A nanobody against a Marinobacter thioesterase

The nanobody covered a surface of the Marinobacter thioesterase made up of a helix bearing both acidic and hydrophobic side chains, nearby loops, and a hydrophobic patch of strand. All structures and outcomes here were computed rather than measured, with the effect of each substitution inferred from how a structure prediction model rated the interface.

The target sequence was: MTSYITTPIQTRMTDFDAYGHINNVSYVNFLEIARVQSFEEVLQVDLSRYTGLTAKTEISYLRPITRETAIAVNMGVNEIGNKSVNLALEVVDANDHSAVFAKAEIVQVTFDLKTGKPCPHTEEMRGQLEALKNGEADFTQAA

The starting nanobody was: DVQLVESGGGLVQPGGSLRLSCAASESRFRILSIAWYRQGPGEQRELVAVITSKGRTNYADSVKGRFTISRDNAKNMVYLLMSNLRPEDTAVYYCNRNIFAPWGQGTQVTVSS

The predicted pose of the binder on its target:
């Protein structure tokens, strides 16, 4: 992926298994943190009105992560549907983004919380997703 | 999955106040958007209020100015402070993270003199 949002991840003692490696459930938590923070803070989606409900998560675990490693999650866009988006995510070394610990795809569906139904992306949201997909703006930081 | 438990309902007179609580069981709470819904007798469940992980809020028009949603991430709690209650606020109140997650038992609020 050529354009992405980077989310630094603060790990906790409970994220590690008895062997000192990040457990598989914690990878899911890291992806969710990155997705939610990217949409609310960087893509500026009003999550109190429009939410992204995860329809599918696919994770490939490539390398274990140890306690000494600072980690981040990179999130880009693979494809944009009418009401859905396919997100590409990588769990990486925060100091070397070529060091990939896991790769994931998340399909999420846009929901209007007021109606309780799927809806198309707003025009603003679609524009932001297209810009991220195509590398048309600098999305280098989630707050 | 996160278990959410509603509490704080009761009988209150019109014009009164009540605070509902939504308690989360563990650790993923701070990344969740949490919403309050309500369902009156024979009615469909309706959205009341939403709070995002970063504290942004939204309210149904029927409760704006009277209800306040808030969260305490250290305690894994979301609250709904209901003020100036009216008989039409009578309902079972539920909190949930999304419409696909299992619903709890809810907490009954009855506004009657």
């Amino acid at each position: 992926m050529t354009s992405y949002i980077t989310t630094p991840i603060q790990t906790r003692m409970t994220d590690f298994d008895a062997y000192g490696h990040i457990n598989n459930v914690s990878y899911v938590n890291f992806l969710e943190i990155a997705r939610v923070q990217s949409f609310e803070e960087v893509l500026q989606v009003d999550l109190s009105r429009y939410t992204g409900l995860t329809a599918k998560t696919e994770i490939s675990y490539l390398r274990p992560i140890t306690r000494e490693t600072a980690i981040a999650v990179n999130m880009g866009v693979n494809e944009i549907g009418n009401k859905s988006v396919n997100l590409a995510l990588e769990v990486v070394d925060a100091n070397d983004h070529s060091a990939v610990f896991a790769k994931a795809e998340i399909v999420q569906v846009t929901f209007d919380l007021k109606t309780g139904k799927p809806c198309p992306h707003t025009e603003e949201m679609r524009g932001q997703l297209e810009a991220l997909k195509n590398g048309e703006a600098d999305f280098t930081q989630a707050a | 999955d996160v278990q959410l438990v509603e509490s704080g309902g009761g009988l209150v007179q019109p014009g009164g106040s009540l605070r509902l609580s939504c308690a989360a069981s563990e650790s993923r709470f701070r990344i969740l958007s949490i919403a309050w819904y309500r369902q009156g007798p024979g009615e469909q469940r309706e959205l009341v209020a939403v709070i995002t992980s970063k504290g942004r809020t939204n309210y149904a028009d029927s409760v704006k100015g009277r209800f306040t949603i808030s969260r305490d991430n250290a305690k894994n709690m979301v609250y709904l402070l209901m003020s100036n209650l009216r008989p039409e606020d009578t309902a079972v109140y539920y909190c949930n993270r999304n419409i696909f997650a299992p619903w709890g038992q809810g907490t009954q609020v009855t506004v009657s003199s």

Residues are numbered sequentially along each chain, without an antibody numbering scheme. At the start, the binder's first complementarity-determining region, CDR1, lay against target Asn29 and Ile33, close to Arg12. CDR2 met target Glu40, Glu41 and the loop from Asp46 to Ser48, while CDR3 rested against target Leu53 and Phe111. Every substitution was in the binder, and each mutant was built from, and compared with, the best design so far.

The first mutant combined Thr52→Ile and Arg56→His in CDR2, and it came out behind in the prediction. Binder Thr52 had hydrogen-bonded to target Glu40, and binder Arg56 had formed a salt bridge with target Asp46. The model could not place the mutant reliably. Isoleucine has no hydroxyl and histidine is mostly uncharged, so either substitution may have cost a polar anchor.

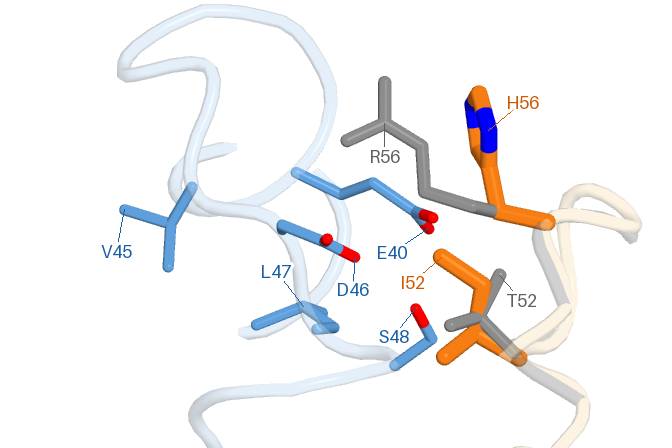
Thr52→Ile and Arg56→His laid onto the earlier pose near target Glu40 and Asp46, with old side chains gray, new ones orange and target residues blue. Only one of the repeated predictions is pictured each time, with dashes for its possible hydrogen bonds; the discussion ignores those that don't recur across predictions.

With Ser27→Arg in CDR1 and Ile99→Leu in CDR3, the predicted effect was positive. The serine had only grazed target Arg12, whereas the arginine lay against it despite their like charges. Binder Leu99 kept the contact with target Phe111 and added Gly116. Both new side chains apparently covered more surface, though their contributions could not be separated. The pair was carried forward.

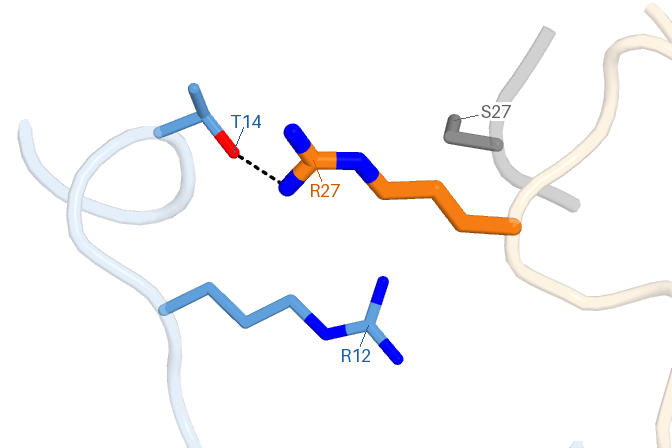
Ser27→Arg beside target Arg12 and Thr14.

Ile31→Tyr in CDR1, together with Phe100→Asn in CDR3, came out ahead in the prediction. The tyrosine retained target Ile33 and Gln37 but gave up Val36, and the asparagine retained target Leu53 but gave up Phe111. Binder Leu99 newly reached target Leu113. These contacts did not readily explain the gain. This mutant became the best design so far.

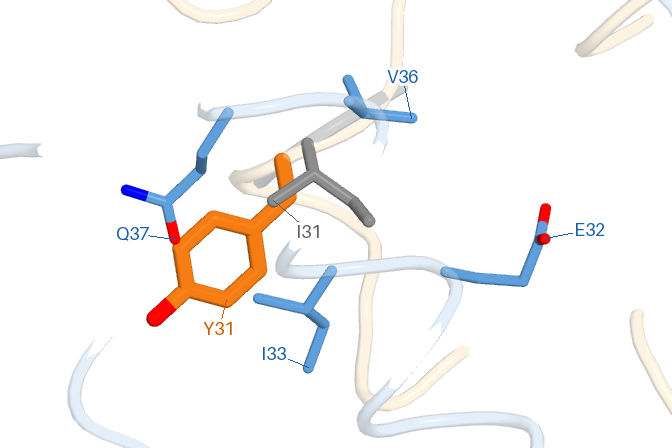
Ile31→Tyr with target Glu32, Ile33, Val36 and Gln37.

The next mutant carried Arg28→Ser in CDR1 and Thr52→Asp in CDR2, and the predicted effect was strongly negative. Binder Arg28 had hydrogen-bonded to target Asn29 and touched Glu32 and Ile33. No dependable arrangement emerged for the mutant. Serine would cover less of that helix, and aspartate would put a negative charge beside target Glu40, where threonine had made a hydrogen bond.

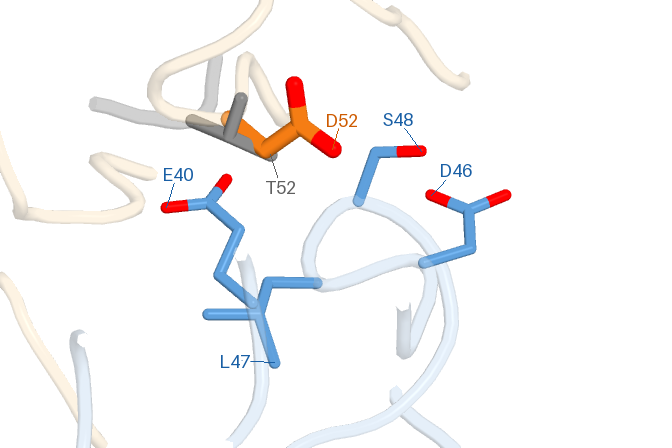
Thr52→Asp near target Glu40, Asp46, Leu47 and Ser48.

Tyr31→Trp in CDR1 and Ser53→Tyr in CDR2 together fell behind in the prediction. The tryptophan touched the same target residues as before, Ile33 and Gln37. Binder Tyr53 traded the serine's hydrogen bond to target Glu40 for one to Glu41 and spread along the helix, while binder Arg27 lost its packing against target Arg12. The added bulk may have disturbed the fit elsewhere.

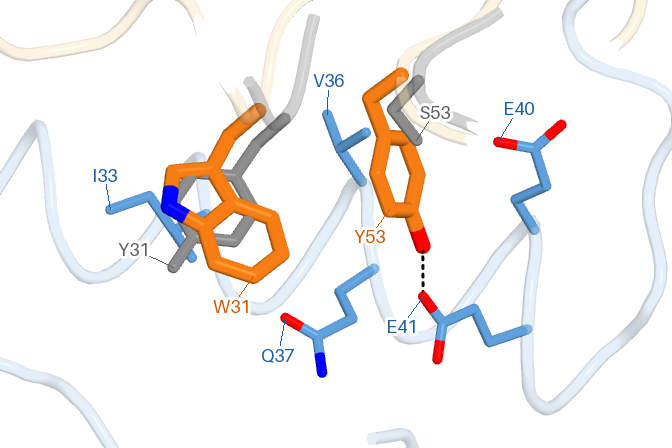
Ser53→Tyr and Tyr31→Trp along target Ile33, Val36, Gln37, Glu40 and Glu41.

Arg28→Asn, made alone in CDR1, came out far ahead in the prediction. Like the arginine, the asparagine touched target Asn29 and Ile33, but it hydrogen-bonded to both the backbone of Asn29 and to Glu32. In CDR3, binder Arg97 gained a salt bridge with target Glu32. A compact amide, able to donate and accept hydrogen bonds, probably suited this spot and left the glutamate free to pair with Arg97. The substitution was kept.

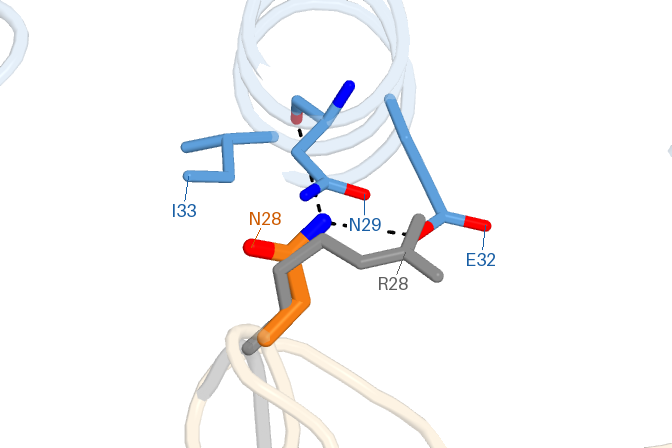
Arg28→Asn with target Asn29, Glu32 and Ile33.

For Tyr31→Arg with Ser33→Ala, both in CDR1, the predicted effect was negative. The arginine kept the tyrosine's partners and reached the backbone of target Pro8, while the alanine, like the serine, made only glancing contact. The whole binder shifted, and its Arg27 and Asn28 lost hydrogen bonds to target Arg12 and Asn29, respectively. The new contacts apparently did not compensate.

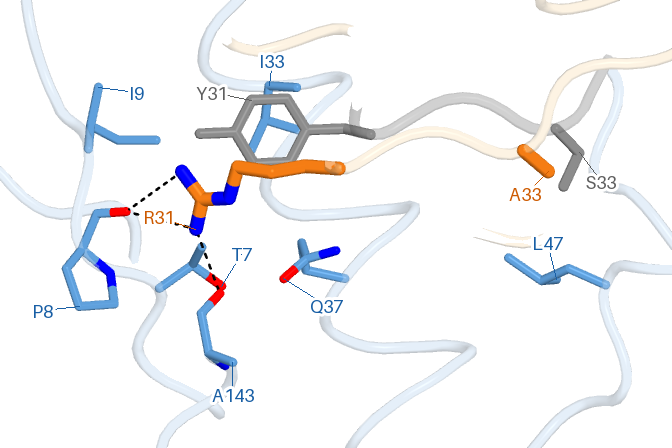
Tyr31→Arg and Ser33→Ala near target Pro8, Ile33, Gln37 and Leu47.

A mutant with Thr52→Ser in CDR2 and Asn100→Arg in CDR3 came out behind in the prediction. The serine preserved the hydrogen bond to target Glu40 but, lacking threonine's methyl group, no longer packed against target Ser48. The arginine still touched target Leu53 but brought a positive charge close to target Arg35. Looser packing or repulsion could each have contributed.

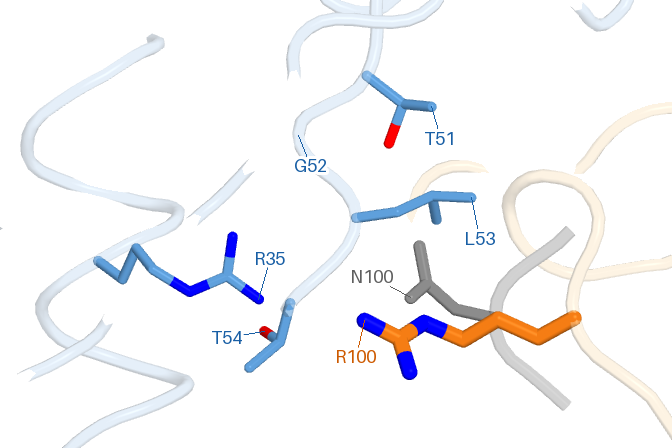
Asn100→Arg near target Arg35, Leu53 and Thr54.

Asn28→Ser in CDR1 and Arg56→His in CDR2 had a large negative effect in the prediction. The serine touched target Ile33 but lost the hydrogen bonds to Asn29 and Glu32. The histidine lost the salt bridge with target Asp46 and only brushed the surface. Both side chains were probably too short to replace these polar links.

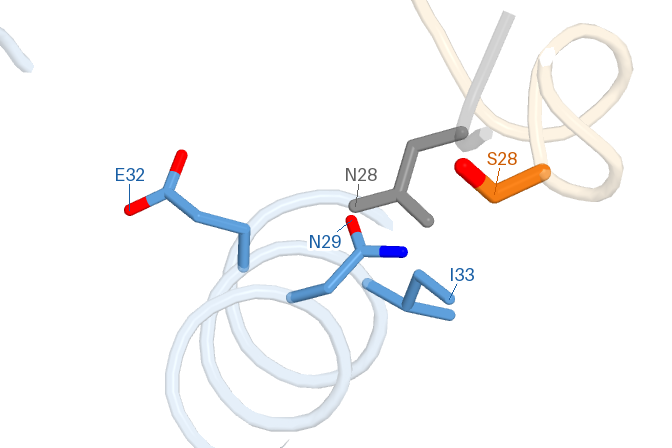
Asn28→Ser beside target Asn29, Glu32 and Ile33.

The single substitution Ser33→Pro in CDR1 came out ahead in the prediction. Where the serine had scarcely reached target Leu47, the proline packed against it. Nearby, binder Asn98 exchanged several contacts, including a hydrogen bond, for one with target Leu53. Proline's small nonpolar ring plausibly fitted the leucine and may also have stiffened the loop. It was carried forward.

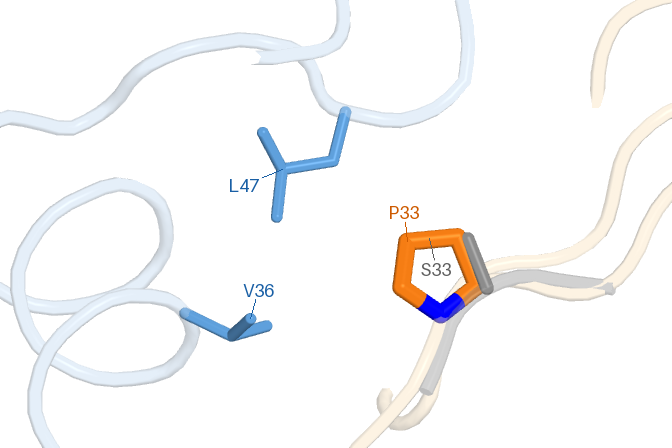
Ser33→Pro with target Val36 and Leu47.

Asn100→Ser in CDR3 left the prediction essentially unchanged. The asparagine had by now only skimmed target Leu53 and Thr54, and the serine skimmed Leu53 alone. Neighboring contacts rearranged with no net benefit, suggesting that a small polar residue here carried little of the interface. Asn100 stayed.

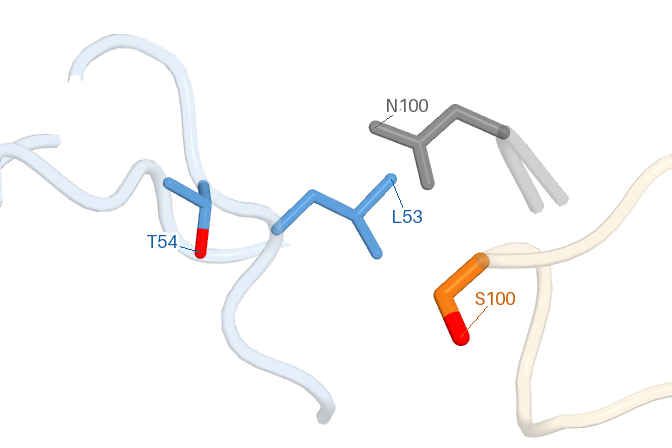
Asn100→Ser beside target Leu53 and Thr54.

For Asn58→Lys in CDR2, the predicted effect was sharply negative. The asparagine had lain against target Ser48 and hydrogen-bonded to its backbone, and with lysine the model found no convincing placement for the binder. A long, charged side chain probably could not reproduce that close fit.

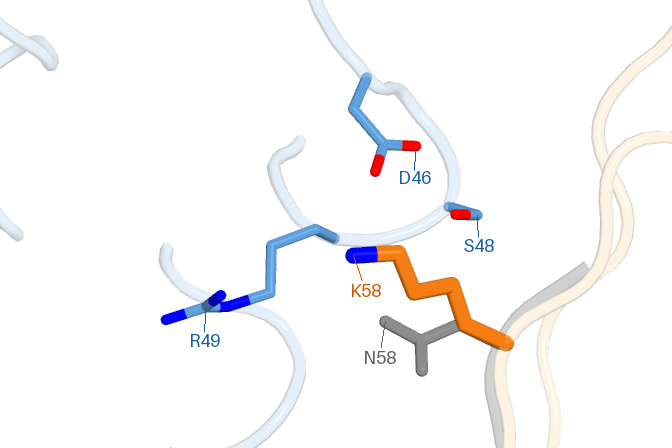
Asn58→Lys laid onto the earlier pose near target Asp46, Ser48 and Arg49.

Arg27→Asp in CDR1 with Asn100→Ile in CDR3 fell far behind in the prediction. By this stage binder Arg27 had hydrogen bonds with target Gln10 and Arg12, a salt bridge with Asp15 and contact with Asn29. The aspartate formed a salt bridge with target Arg12 but lost the rest, and binder Asn28 came away from target Asn29. The isoleucine packed against target Leu53. Its share was unknown, but one matched charge seemed a poor exchange for the arginine's network.

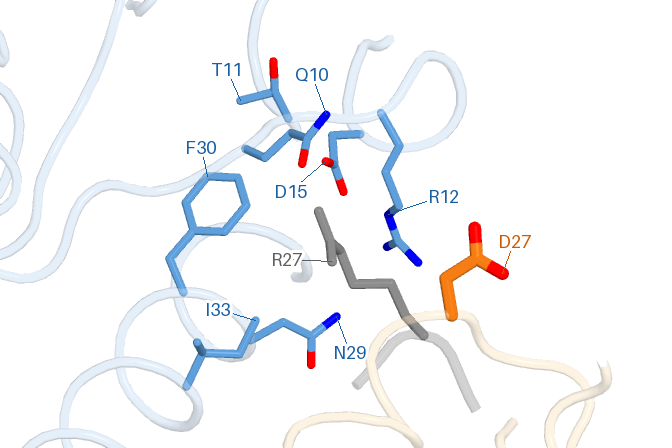
Arg27→Asp among target Gln10, Arg12, Asp15 and Asn29.

Arg27→Ser in CDR1 and Leu99→Ile in CDR3 restored two starting residues, and the predicted effect was strongly negative. The serine kept only a faint contact with target Arg12, and binder Asn28 again lost target Asn29. The isoleucine held target Leu53 but missed Phe111 and Gly116. This agreed with the earlier gain from the opposite pair, again without separating the two.

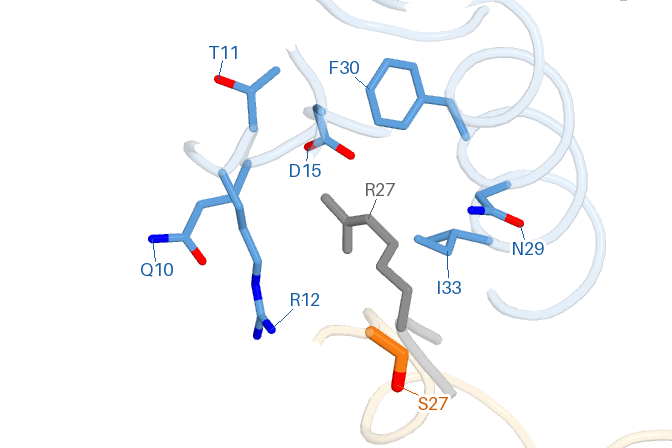
Arg27→Ser among target Gln10, Arg12, Asp15 and Asn29.

Thr52→His and Asn58→Tyr, both in CDR2, came out far behind in the prediction. The original residues had hydrogen-bonded to target Glu40 and the backbone of Ser48, respectively, and the mutant could not be positioned with any certainty. Two aromatic rings may have crowded a surface that smaller polar side chains had fitted closely.

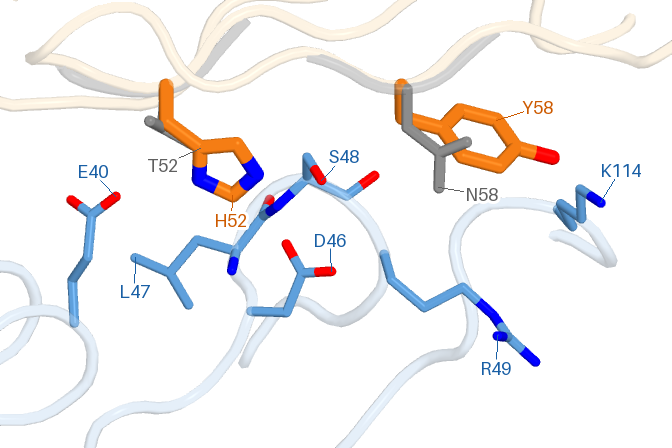
Thr52→His and Asn58→Tyr laid onto the earlier pose near target Glu40, Leu47 and Ser48.

Pro33→Leu in CDR1 had a large negative effect in the prediction. The proline had rested against target Leu47, and with leucine the model settled on no reliable complex. Hydrophobicity alone was evidently insufficient, perhaps because the leucine was too large or the loop needed proline's constraint.

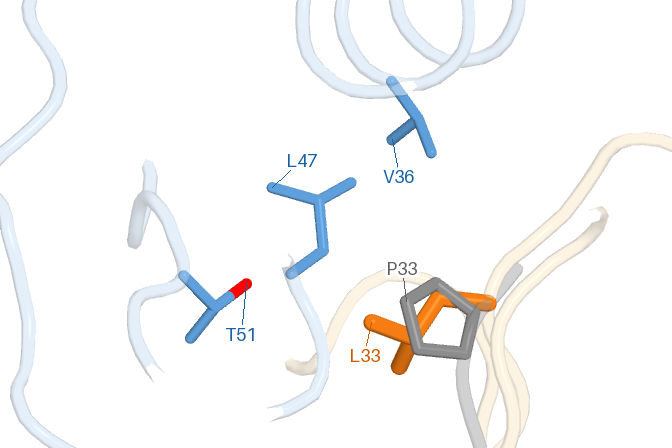
Pro33→Leu near target Val36, Leu47 and Thr51.

The best design overall was the mutant that introduced Pro33. It carried Ser27→Arg, Arg28→Asn, Ile31→Tyr, Ser33→Pro, Ile99→Leu and Phe100→Asn, came out far ahead of the start in the prediction, and had a confidently modelled interface.

Its sequence was: DVQLVESGGGLVQPGGSLRLSCAASERNFRYLPIAWYRQGPGEQRELVAVITSKGRTNYADSVKGRFTISRDNAKNMVYLLMSNLRPEDTAVYYCNRNLNAPWGQGTQVTVSS

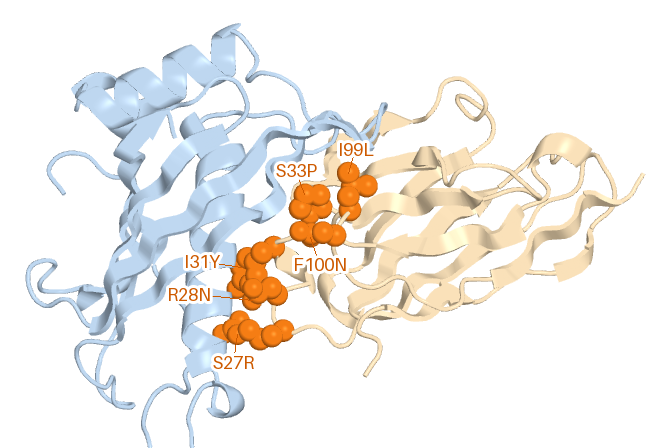
The final complex, with the target pale blue, the binder pale orange and the side chains that differ from the start as orange spheres.

Against this target, the predictions favored a CDR1 with a compact amide at binder position 28, bonding to target Asn29 and Glu32, and a proline at position 33 against target Leu47. Each was supported by a single substitution. Paired substitutions pointed less directly to a long, basic residue at binder position 27, reaching target Gln10 and Asp15, tyrosine at 31 over target Ile33 and Gln37, and leucine at 99 against target Leu53, Phe111 and Gly116. Binder position 100 accepted either asparagine or serine.

In CDR2, the predictions favored the original residues: Thr52 and Ser53 bonding to target Glu40, Arg56 pairing with target Asp46, and Asn58 against target Ser48, although only Asn58 was tested alone. Binder Lys54 and Arg97, never varied, supplied salt bridges to target Glu41 and Glu32. The clearest things to avoid were leucine at binder position 33 and lysine at 58. Mutants that shortened Arg27 or Arg56, put serine at 28, replaced Thr52 or brought aromatic bulk into CDR2 also came out behind, always with a second substitution present.